A lone tyrosine, set among the glutamates of a helix, marked the site where a nanobody was modelled against a coil-containing protein from unclassified Zobellviridae.

Target sequence: MFSKDTNIIRGHSEREVERKVKEFIYVREESRDEEWEAHPEGVQYQPARLFGHKPWFCVVSRVKSDV

Starting nanobody sequence: EVQLLESGGGEVQPGGSLRLSCAASGFTISDEFMSWYRQAPGKQREWVSTIKEDGSTKYAESVKGRFTISRDNAKNTLYLQMSSLRAEDTAVYYCATLLSLRIPGSGFAVKRYWGQGTLVTVKP

Predicted structure:
Amino acid sequence: MFSKDTNIIRGHSEREVERKVKEFIYVREESRDEEWEAHPEGVQYQPARLFGHKPWFCVVSRVKSDV
Amino acid sequence: EVQLLESGGGEVQPGGSLRLSCAASGFTISDEFMSWYRQAPGKQREWVSTIKEDGSTKYAESVKGRFTISRDNAKNTLYLQMSSLRAEDTAVYYCATLLSLRIPGSGFAVKRYWGQGTLVTVKP
């Protein structure tokens, strides 16, 4: 499901996921010099029965910038 | 509406200094993390530095001790003071930020905004 070029950020609210997405992106830049972007559809709601009360999510993907 | 405009690039000798500016409009820079990136010809864009909303700063190892990120909240402007410049610092420098947007049909999106870039050339 998840690859090193894709991740899913989950949380209890839309705002929590927004904060986590920004944090994920900045941490990957600072620690790994990796550029990431959030999916254009943004933070979405889906019941996550296996993940308790974390129905909010956003997909992030690594940006490819070389030839 | 959201705009980032870099300036201050130019040609400089090794060991020289430059100060880059990034004028922001459409949002308040003190509410956001603001970052500098650079891209040399034929290379991947790389992160240079970030100033967080609380004013704390982080730097890529390659520039630590030589570059200083700062901001002037009254002018809504981000700065990068570069000193002890080297040939490998030659690149187009971009300022950038992640902003949250309300998107019809999507709810809430996070998008990165980039300036046009300003060229810094350090002569060999």

All structures and outcomes here were computed predictions, not laboratory measurements. Residues are numbered sequentially along each chain, without an antibody scheme, and every mutation was made in the binder.

That tyrosine, the target's Tyr26, lay against Phe33 of the binder's CDR1 and Leu98 of its CDR3. CDR3 also followed the target helix past Lys22, Val21 and Glu18 to Glu14, and met a neighbouring loop at Val43. CDR2 and framework residues covered the acidic patch formed by the target's Glu29, Glu30, Asp33 and Glu35.

The first variant changed valine 110 to serine in CDR3, and the modelled interface deteriorated sharply. Val110 had rested against the target's Glu18, Val21 and Lys22, whereas with serine the binder could not be placed reliably. A small hydroxyl group probably suited this surface poorly, since even glutamate and lysine offer nonpolar stems.

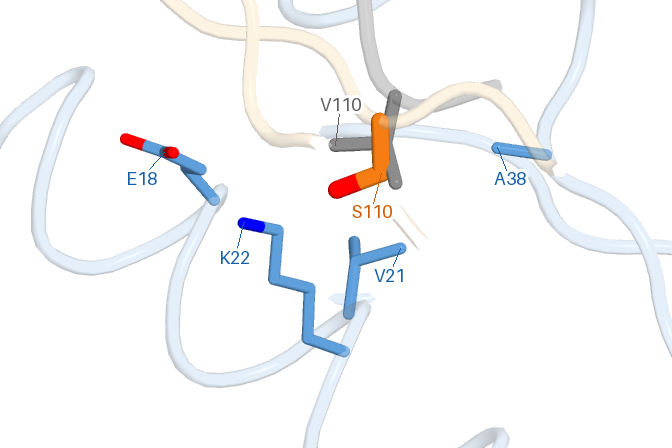
Valine 110 to serine, overlaid on the earlier pose, with the old side chain gray, the new one orange and target Glu18, Val21, Lys22 and Ala38 blue. Dashes in these pictures mark polar contacts in a single prediction; only those that persist from model to model count as bonds in the text.

Mutating phenylalanine 108 to leucine, also in CDR3, improved the modelled interface greatly. Both residues lay against the target's Glu14 and Glu18 and formed a backbone-to-backbone hydrogen bond with its Val43, so the contacts did not explain the gain. The smaller, branched side chain may simply have fitted more easily. This became the best design so far.

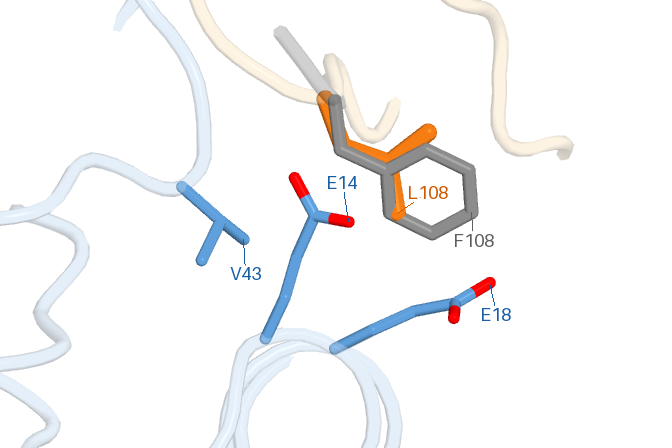
Phenylalanine 108 to leucine, beside target Glu14, Glu18 and Val43.

Built on that design, a variant combining threonine 50 to lysine, serine 100 to tyrosine and alanine 109 to serine came out far behind in the prediction. Ser100 had hydrogen-bonded to the target's Glu18 and Lys22, while the other two residues only grazed the target. No dependable binding arrangement emerged. Crowding by the tyrosine was plausible, but no mutation could be singled out.

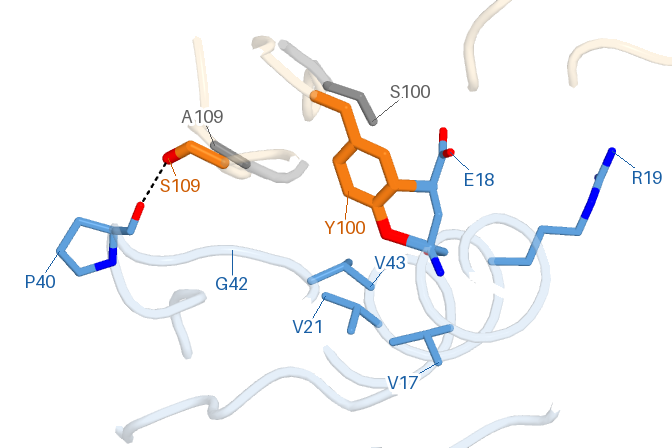
Serine 100 to tyrosine and alanine 109 to serine, near target Glu18, Val21, Pro40 and Gly42.

Changing leucine 98 to tryptophan was predicted to weaken binding severely. Leu98 had nestled among the target's Lys22, Ile25 and Tyr26, with a backbone hydrogen bond to Tyr26. The variant had no convincing placement, which suggested that the large indole ring did not fit against the helix.

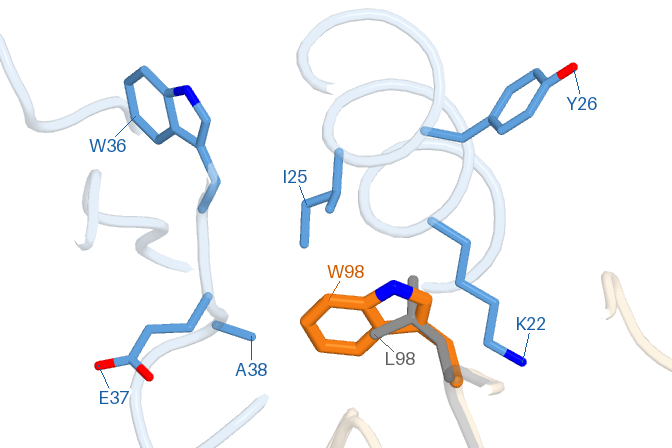
Leucine 98 to tryptophan, with target Lys22, Ile25, Tyr26 and Trp36.

With threonine 97 to isoleucine, leucine 108 to tyrosine and alanine 109 to leucine, the modelled interaction got much weaker. Tyr108 added a hydrogen bond to the target's Arg15, and Leu109 leaned on its Pro40. However, position 97 lost its light touch on target Tyr26, and Leu98 lost its backbone hydrogen bond there. The new contacts evidently did not offset the combined cost.

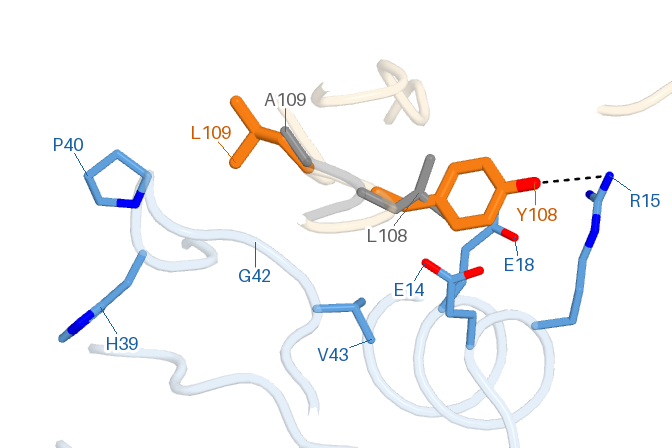
Leucine 108 to tyrosine and alanine 109 to leucine, near target Glu14, Arg15, Glu18 and Pro40.

A variant pairing leucine 108 to proline with lysine 111 to valine was inferior by the score. Pro108 kept leucine's contacts and also pressed against the target's Val43, while position 111 had no lasting contact in either form. Despite some added packing elsewhere, the binder's Arg102 lost its salt bridge to target Glu14, a possible source of the decline.

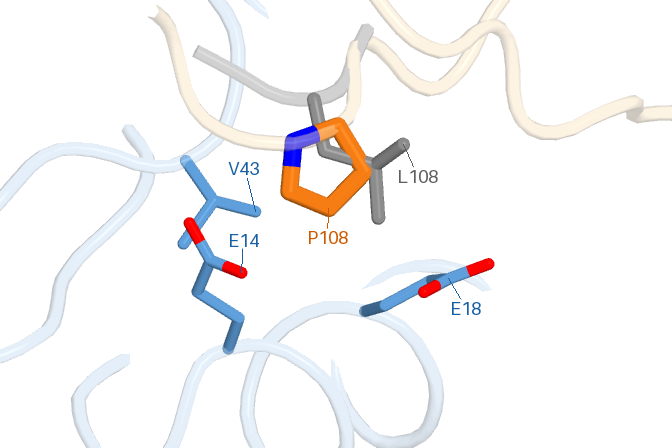
Leucine 108 to proline, beside target Glu14, Glu18 and Val43.

Together, phenylalanine 33 to methionine and serine 35 to aspartate in CDR1 and threonine 50 to glutamate in CDR2 made the modelled interface deteriorate. Met33 still touched the target's Tyr26 but lost the backbone hydrogen bond, and the binder's Glu32 lost its salt bridge to target Lys22. Although Asp35 hydrogen-bonded to Tyr26, both new carboxylates sat near target Glu30, where repulsion was likely.

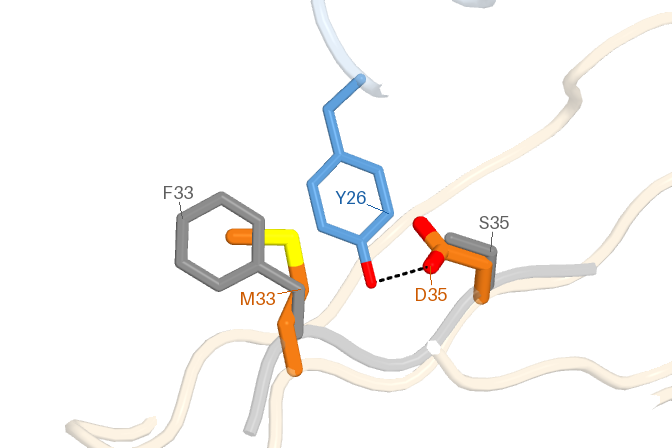
Phenylalanine 33 to methionine and serine 35 to aspartate, around target Tyr26.

Glycine 107 to isoleucine, combined with leucine 108 to phenylalanine, came out far behind in the prediction. Position 107 traded a backbone hydrogen bond with the target's Glu41 for contact with its Glu14. Phe108 lacked leucine's packing on the helix, and the binder's Arg102 lost its salt bridge. The return of phenylalanine alone could have accounted for much of this.

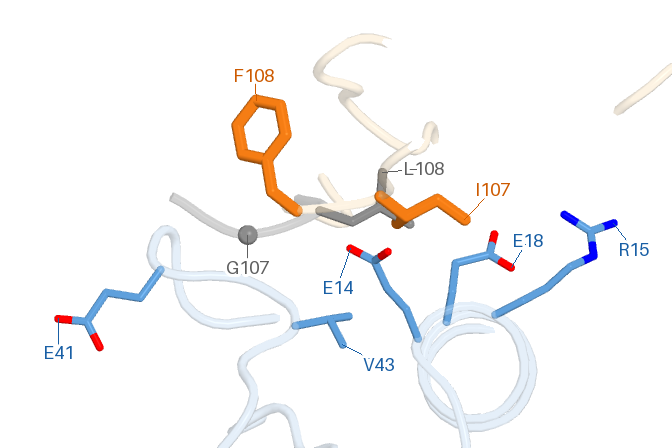
Glycine 107 to isoleucine and leucine 108 to phenylalanine, near target Glu14, Glu18, Glu41 and Val43.

Glutamate 32 to aspartate, leucine 108 to phenylalanine and alanine 109 to glutamate gave a variant that was greatly inferior by the score. Asp32 kept the salt bridge to target Lys22, and Glu109, like alanine, only brushed the target's Pro40 and Gly42. Phe108 lacked leucine's contact with target Glu18 and was again the likeliest cause, though not an isolated one.

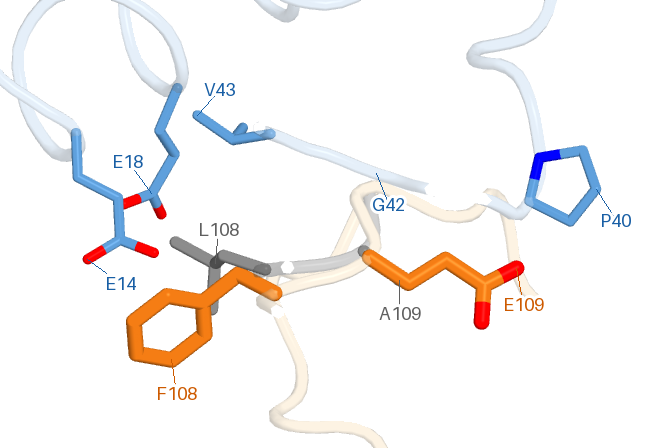
Leucine 108 to phenylalanine and alanine 109 to glutamate, near target Glu14, Glu18, Pro40 and Gly42.

Mutating arginine 112 to histidine in CDR3 was predicted to weaken binding. A salt bridge with the target's Glu29 became a hydrogen bond. Histidine, shorter and mostly uncharged at neutral pH, was probably a poorer partner for the carboxylate.

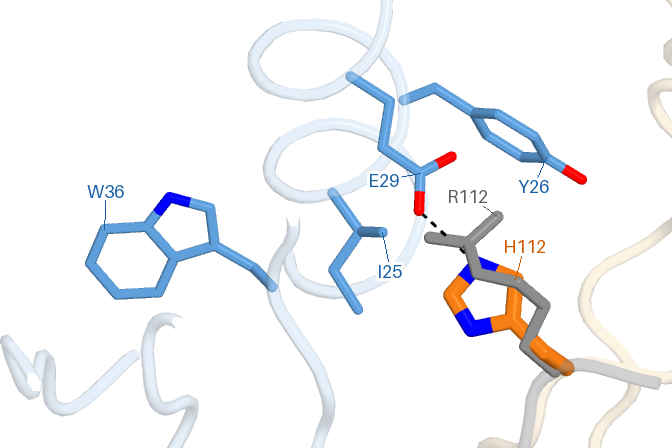
Arginine 112 to histidine, with target Ile25, Tyr26, Glu29 and Trp36.

When leucine 108 to proline was tried alone, the modelled interaction got weaker. Proline again preserved the local contacts and added packing against target Val43, but the binder's Ser100 lost its hydrogen bond to target Glu18. The rigid ring may have shifted other parts of CDR3.

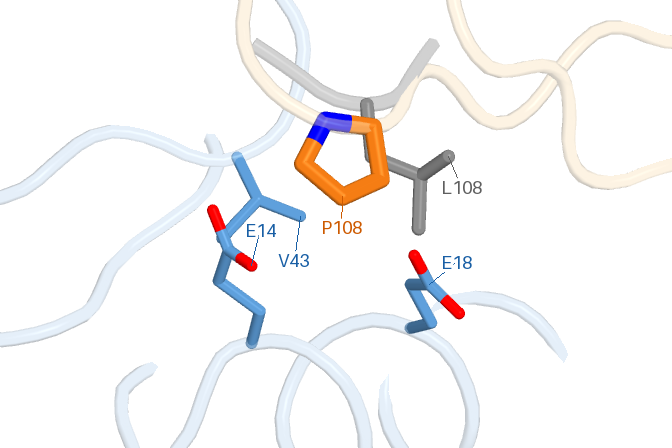
Leucine 108 to proline, with target Glu14, Glu18 and Val43.

Changing serine 100 to histidine made the modelled interface deteriorate markedly. Serine had hydrogen-bonded to both Glu18 and Lys22 of the target, whereas histidine bonded to and lay against Glu18 alone. A small hydroxyl seemed better able to link these residues, one helical turn apart.

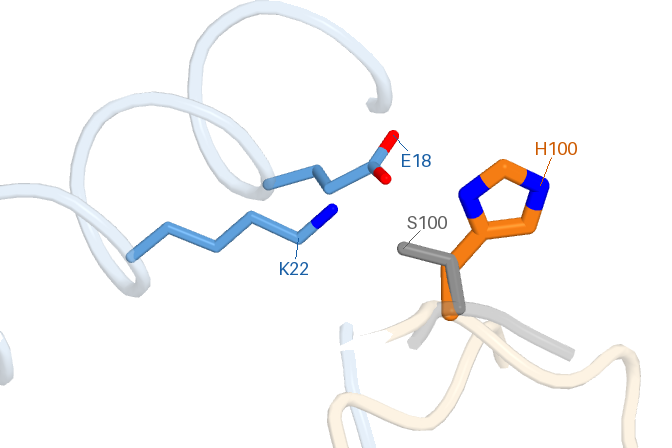
Serine 100 to histidine, beside target Glu18 and Lys22.

Phenylalanine 33 to glycine with valine 110 to leucine came out about level in the prediction. Leu110 kept valine's contacts with the target's Val21 and Lys22. Binder positions 33 and 98 stopped packing against target Tyr26, but Thr50 and Lys52 took up contact with it, and Lys52 formed a salt bridge to target Glu30. Gains and losses apparently balanced, and neither mutation was kept.

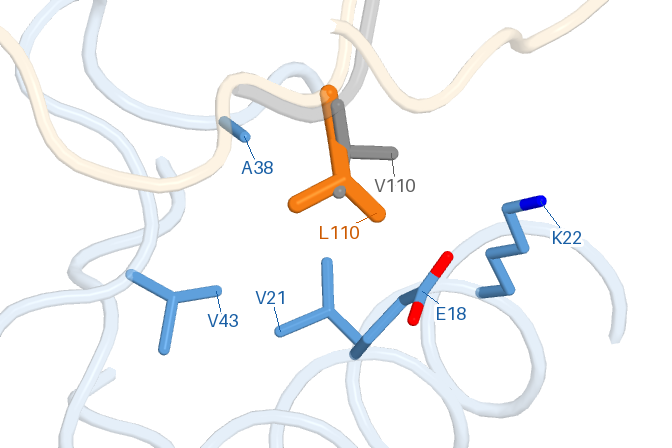
Valine 110 to leucine, among target Glu18, Val21, Lys22 and Ala38.

Glycine 107 to asparagine together with valine 110 to isoleucine was predicted to strengthen binding. Asn107 hydrogen-bonded to the backbone of target Glu41 and rested on Val43, while Ile110 reached the target's Glu18 as well as Val21 and Lys22. The binder's Trp114 gained contact with target Glu35, although Glu32 in CDR1 lost its salt bridge. Fuller packing probably helped, with the credit undivided. Both mutations joined Leu108 in the best design so far.

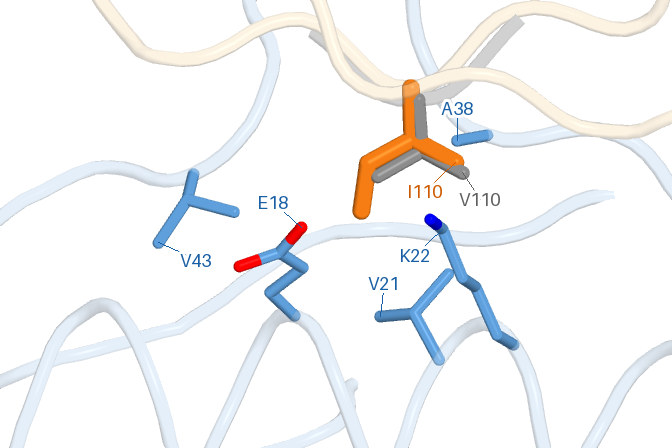
Valine 110 to isoleucine, among target Glu18, Val21, Lys22, Ala38 and Val43.

On this background, glutamate 32 to aspartate left the modelled interaction essentially unchanged. Asp32 formed a salt bridge with the target's Lys22, which Glu32 now only skimmed. That ion pair appeared to count for little, and the mutation was not retained.

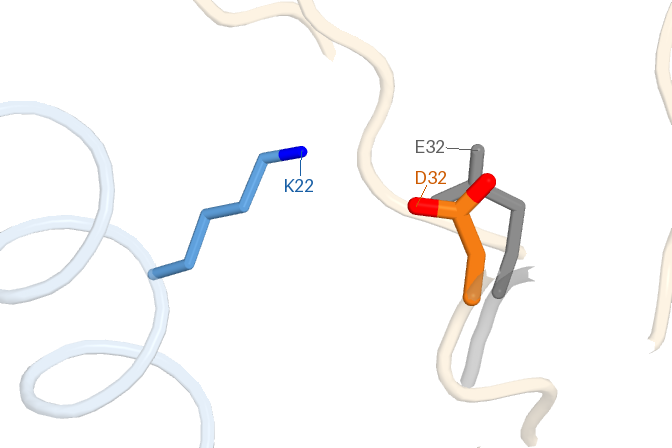
Glutamate 32 to aspartate, beside target Lys22.

A variant carrying lysine 58 to tyrosine, leucine 108 to proline and lysine 111 to valine came out behind in the prediction. In CDR2, Tyr58 replaced a salt bridge to target Glu30 with simple packing, while Pro108 stopped packing against the target's Glu18 and Val43. The binder's Glu32 and Lys52 gained salt bridges, but its Arg102 approached the like-charged target Arg15. These effects could not be separated.

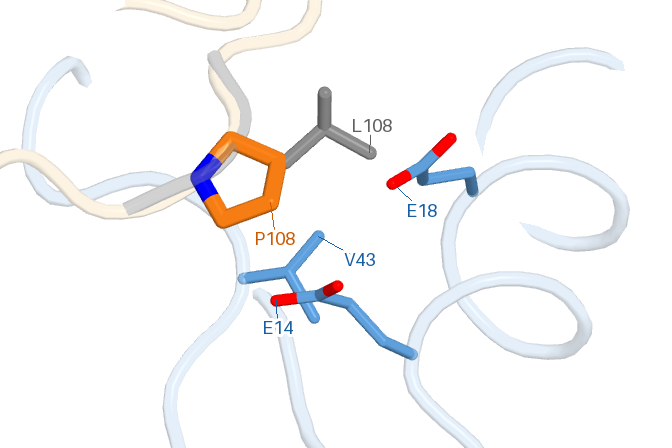
Leucine 108 to proline, near target Glu14, Glu18 and Val43.

Leucine 108 to proline by itself, now alongside Asn107 and Ile110, was inferior by the score. Position 108 lost contact with target Glu18. The binder's Arg102 paired with that glutamate but again neared target Arg15, and Glu32 regained its salt bridge. Proline thus carried a cost in both backgrounds, perhaps by reshaping the loop.

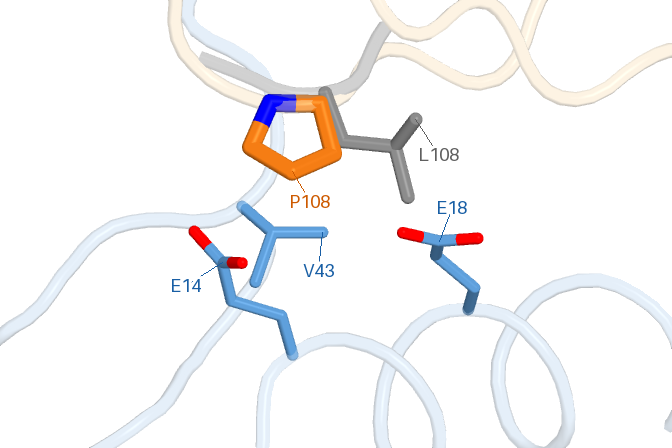
Leucine 108 to proline, shown with target Glu14, Glu18 and Val43.

With phenylalanine 33 to valine, lysine 52 to tyrosine and alanine 109 to leucine, the modelled interface improved. Val33 kept the packing against target Tyr26 and restored a backbone hydrogen bond to it. Tyr52 hydrogen-bonded to target Glu30, which lysine had scarcely reached, while Leu109 only grazed the target loop from Pro40 to Gly42. The new hydrogen bonds offered a plausible explanation, though no mutation was tested alone. All three were kept.

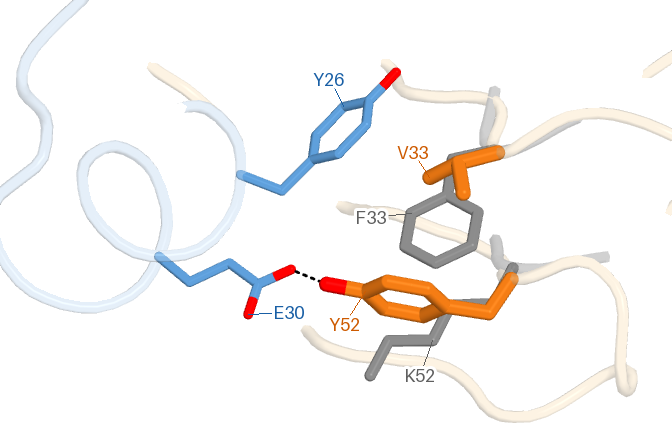
Phenylalanine 33 to valine and lysine 52 to tyrosine, beside target Tyr26 and Glu30.

This variant was the best overall, differing from the start by Val33, Tyr52, Asn107, Leu108, Leu109 and Ile110. It came out far ahead of the starting nanobody in the prediction, with a confidently modelled interface.

Final sequence: EVQLLESGGGEVQPGGSLRLSCAASGFTISDEVMSWYRQAPGKQREWVSTIYEDGSTKYAESVKGRFTISRDNAKNTLYLQMSSLRAEDTAVYYCATLLSLRIPGSNLLIKRYWGQGTLVTVKP

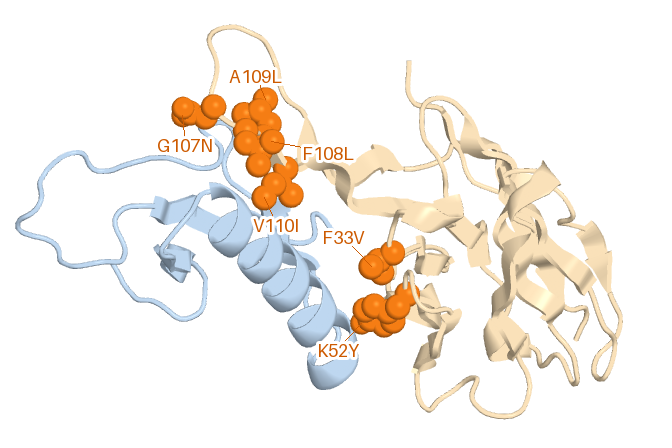
The whole final complex, with the target pale blue, the binder pale orange and the side chains that differ from the start as orange spheres.

The predictions favored a binder that laid aliphatic CDR3 side chains along the target helix: leucine at 98, leucine at 108 with its backbone bonded to target Val43, and a branched hydrophobic residue at 110, where isoleucine did best in company with Asn107. They also favored a small Ser100 linking the target's Glu18 and Lys22, and a positive Arg112 facing its Glu29. In the best design, Val33 met target Tyr26 and Tyr52 and Lys58 met target Glu30, while the unvaried framework residues Tyr37, Arg45, Trp47 and Trp114 covered the rest of the acidic patch. The predictions disfavored bulky rings at 98 and 100, aromatic residues or proline at 108, serine at 110, histidine at 112 and, less certainly, new negative charges near the target's Glu30.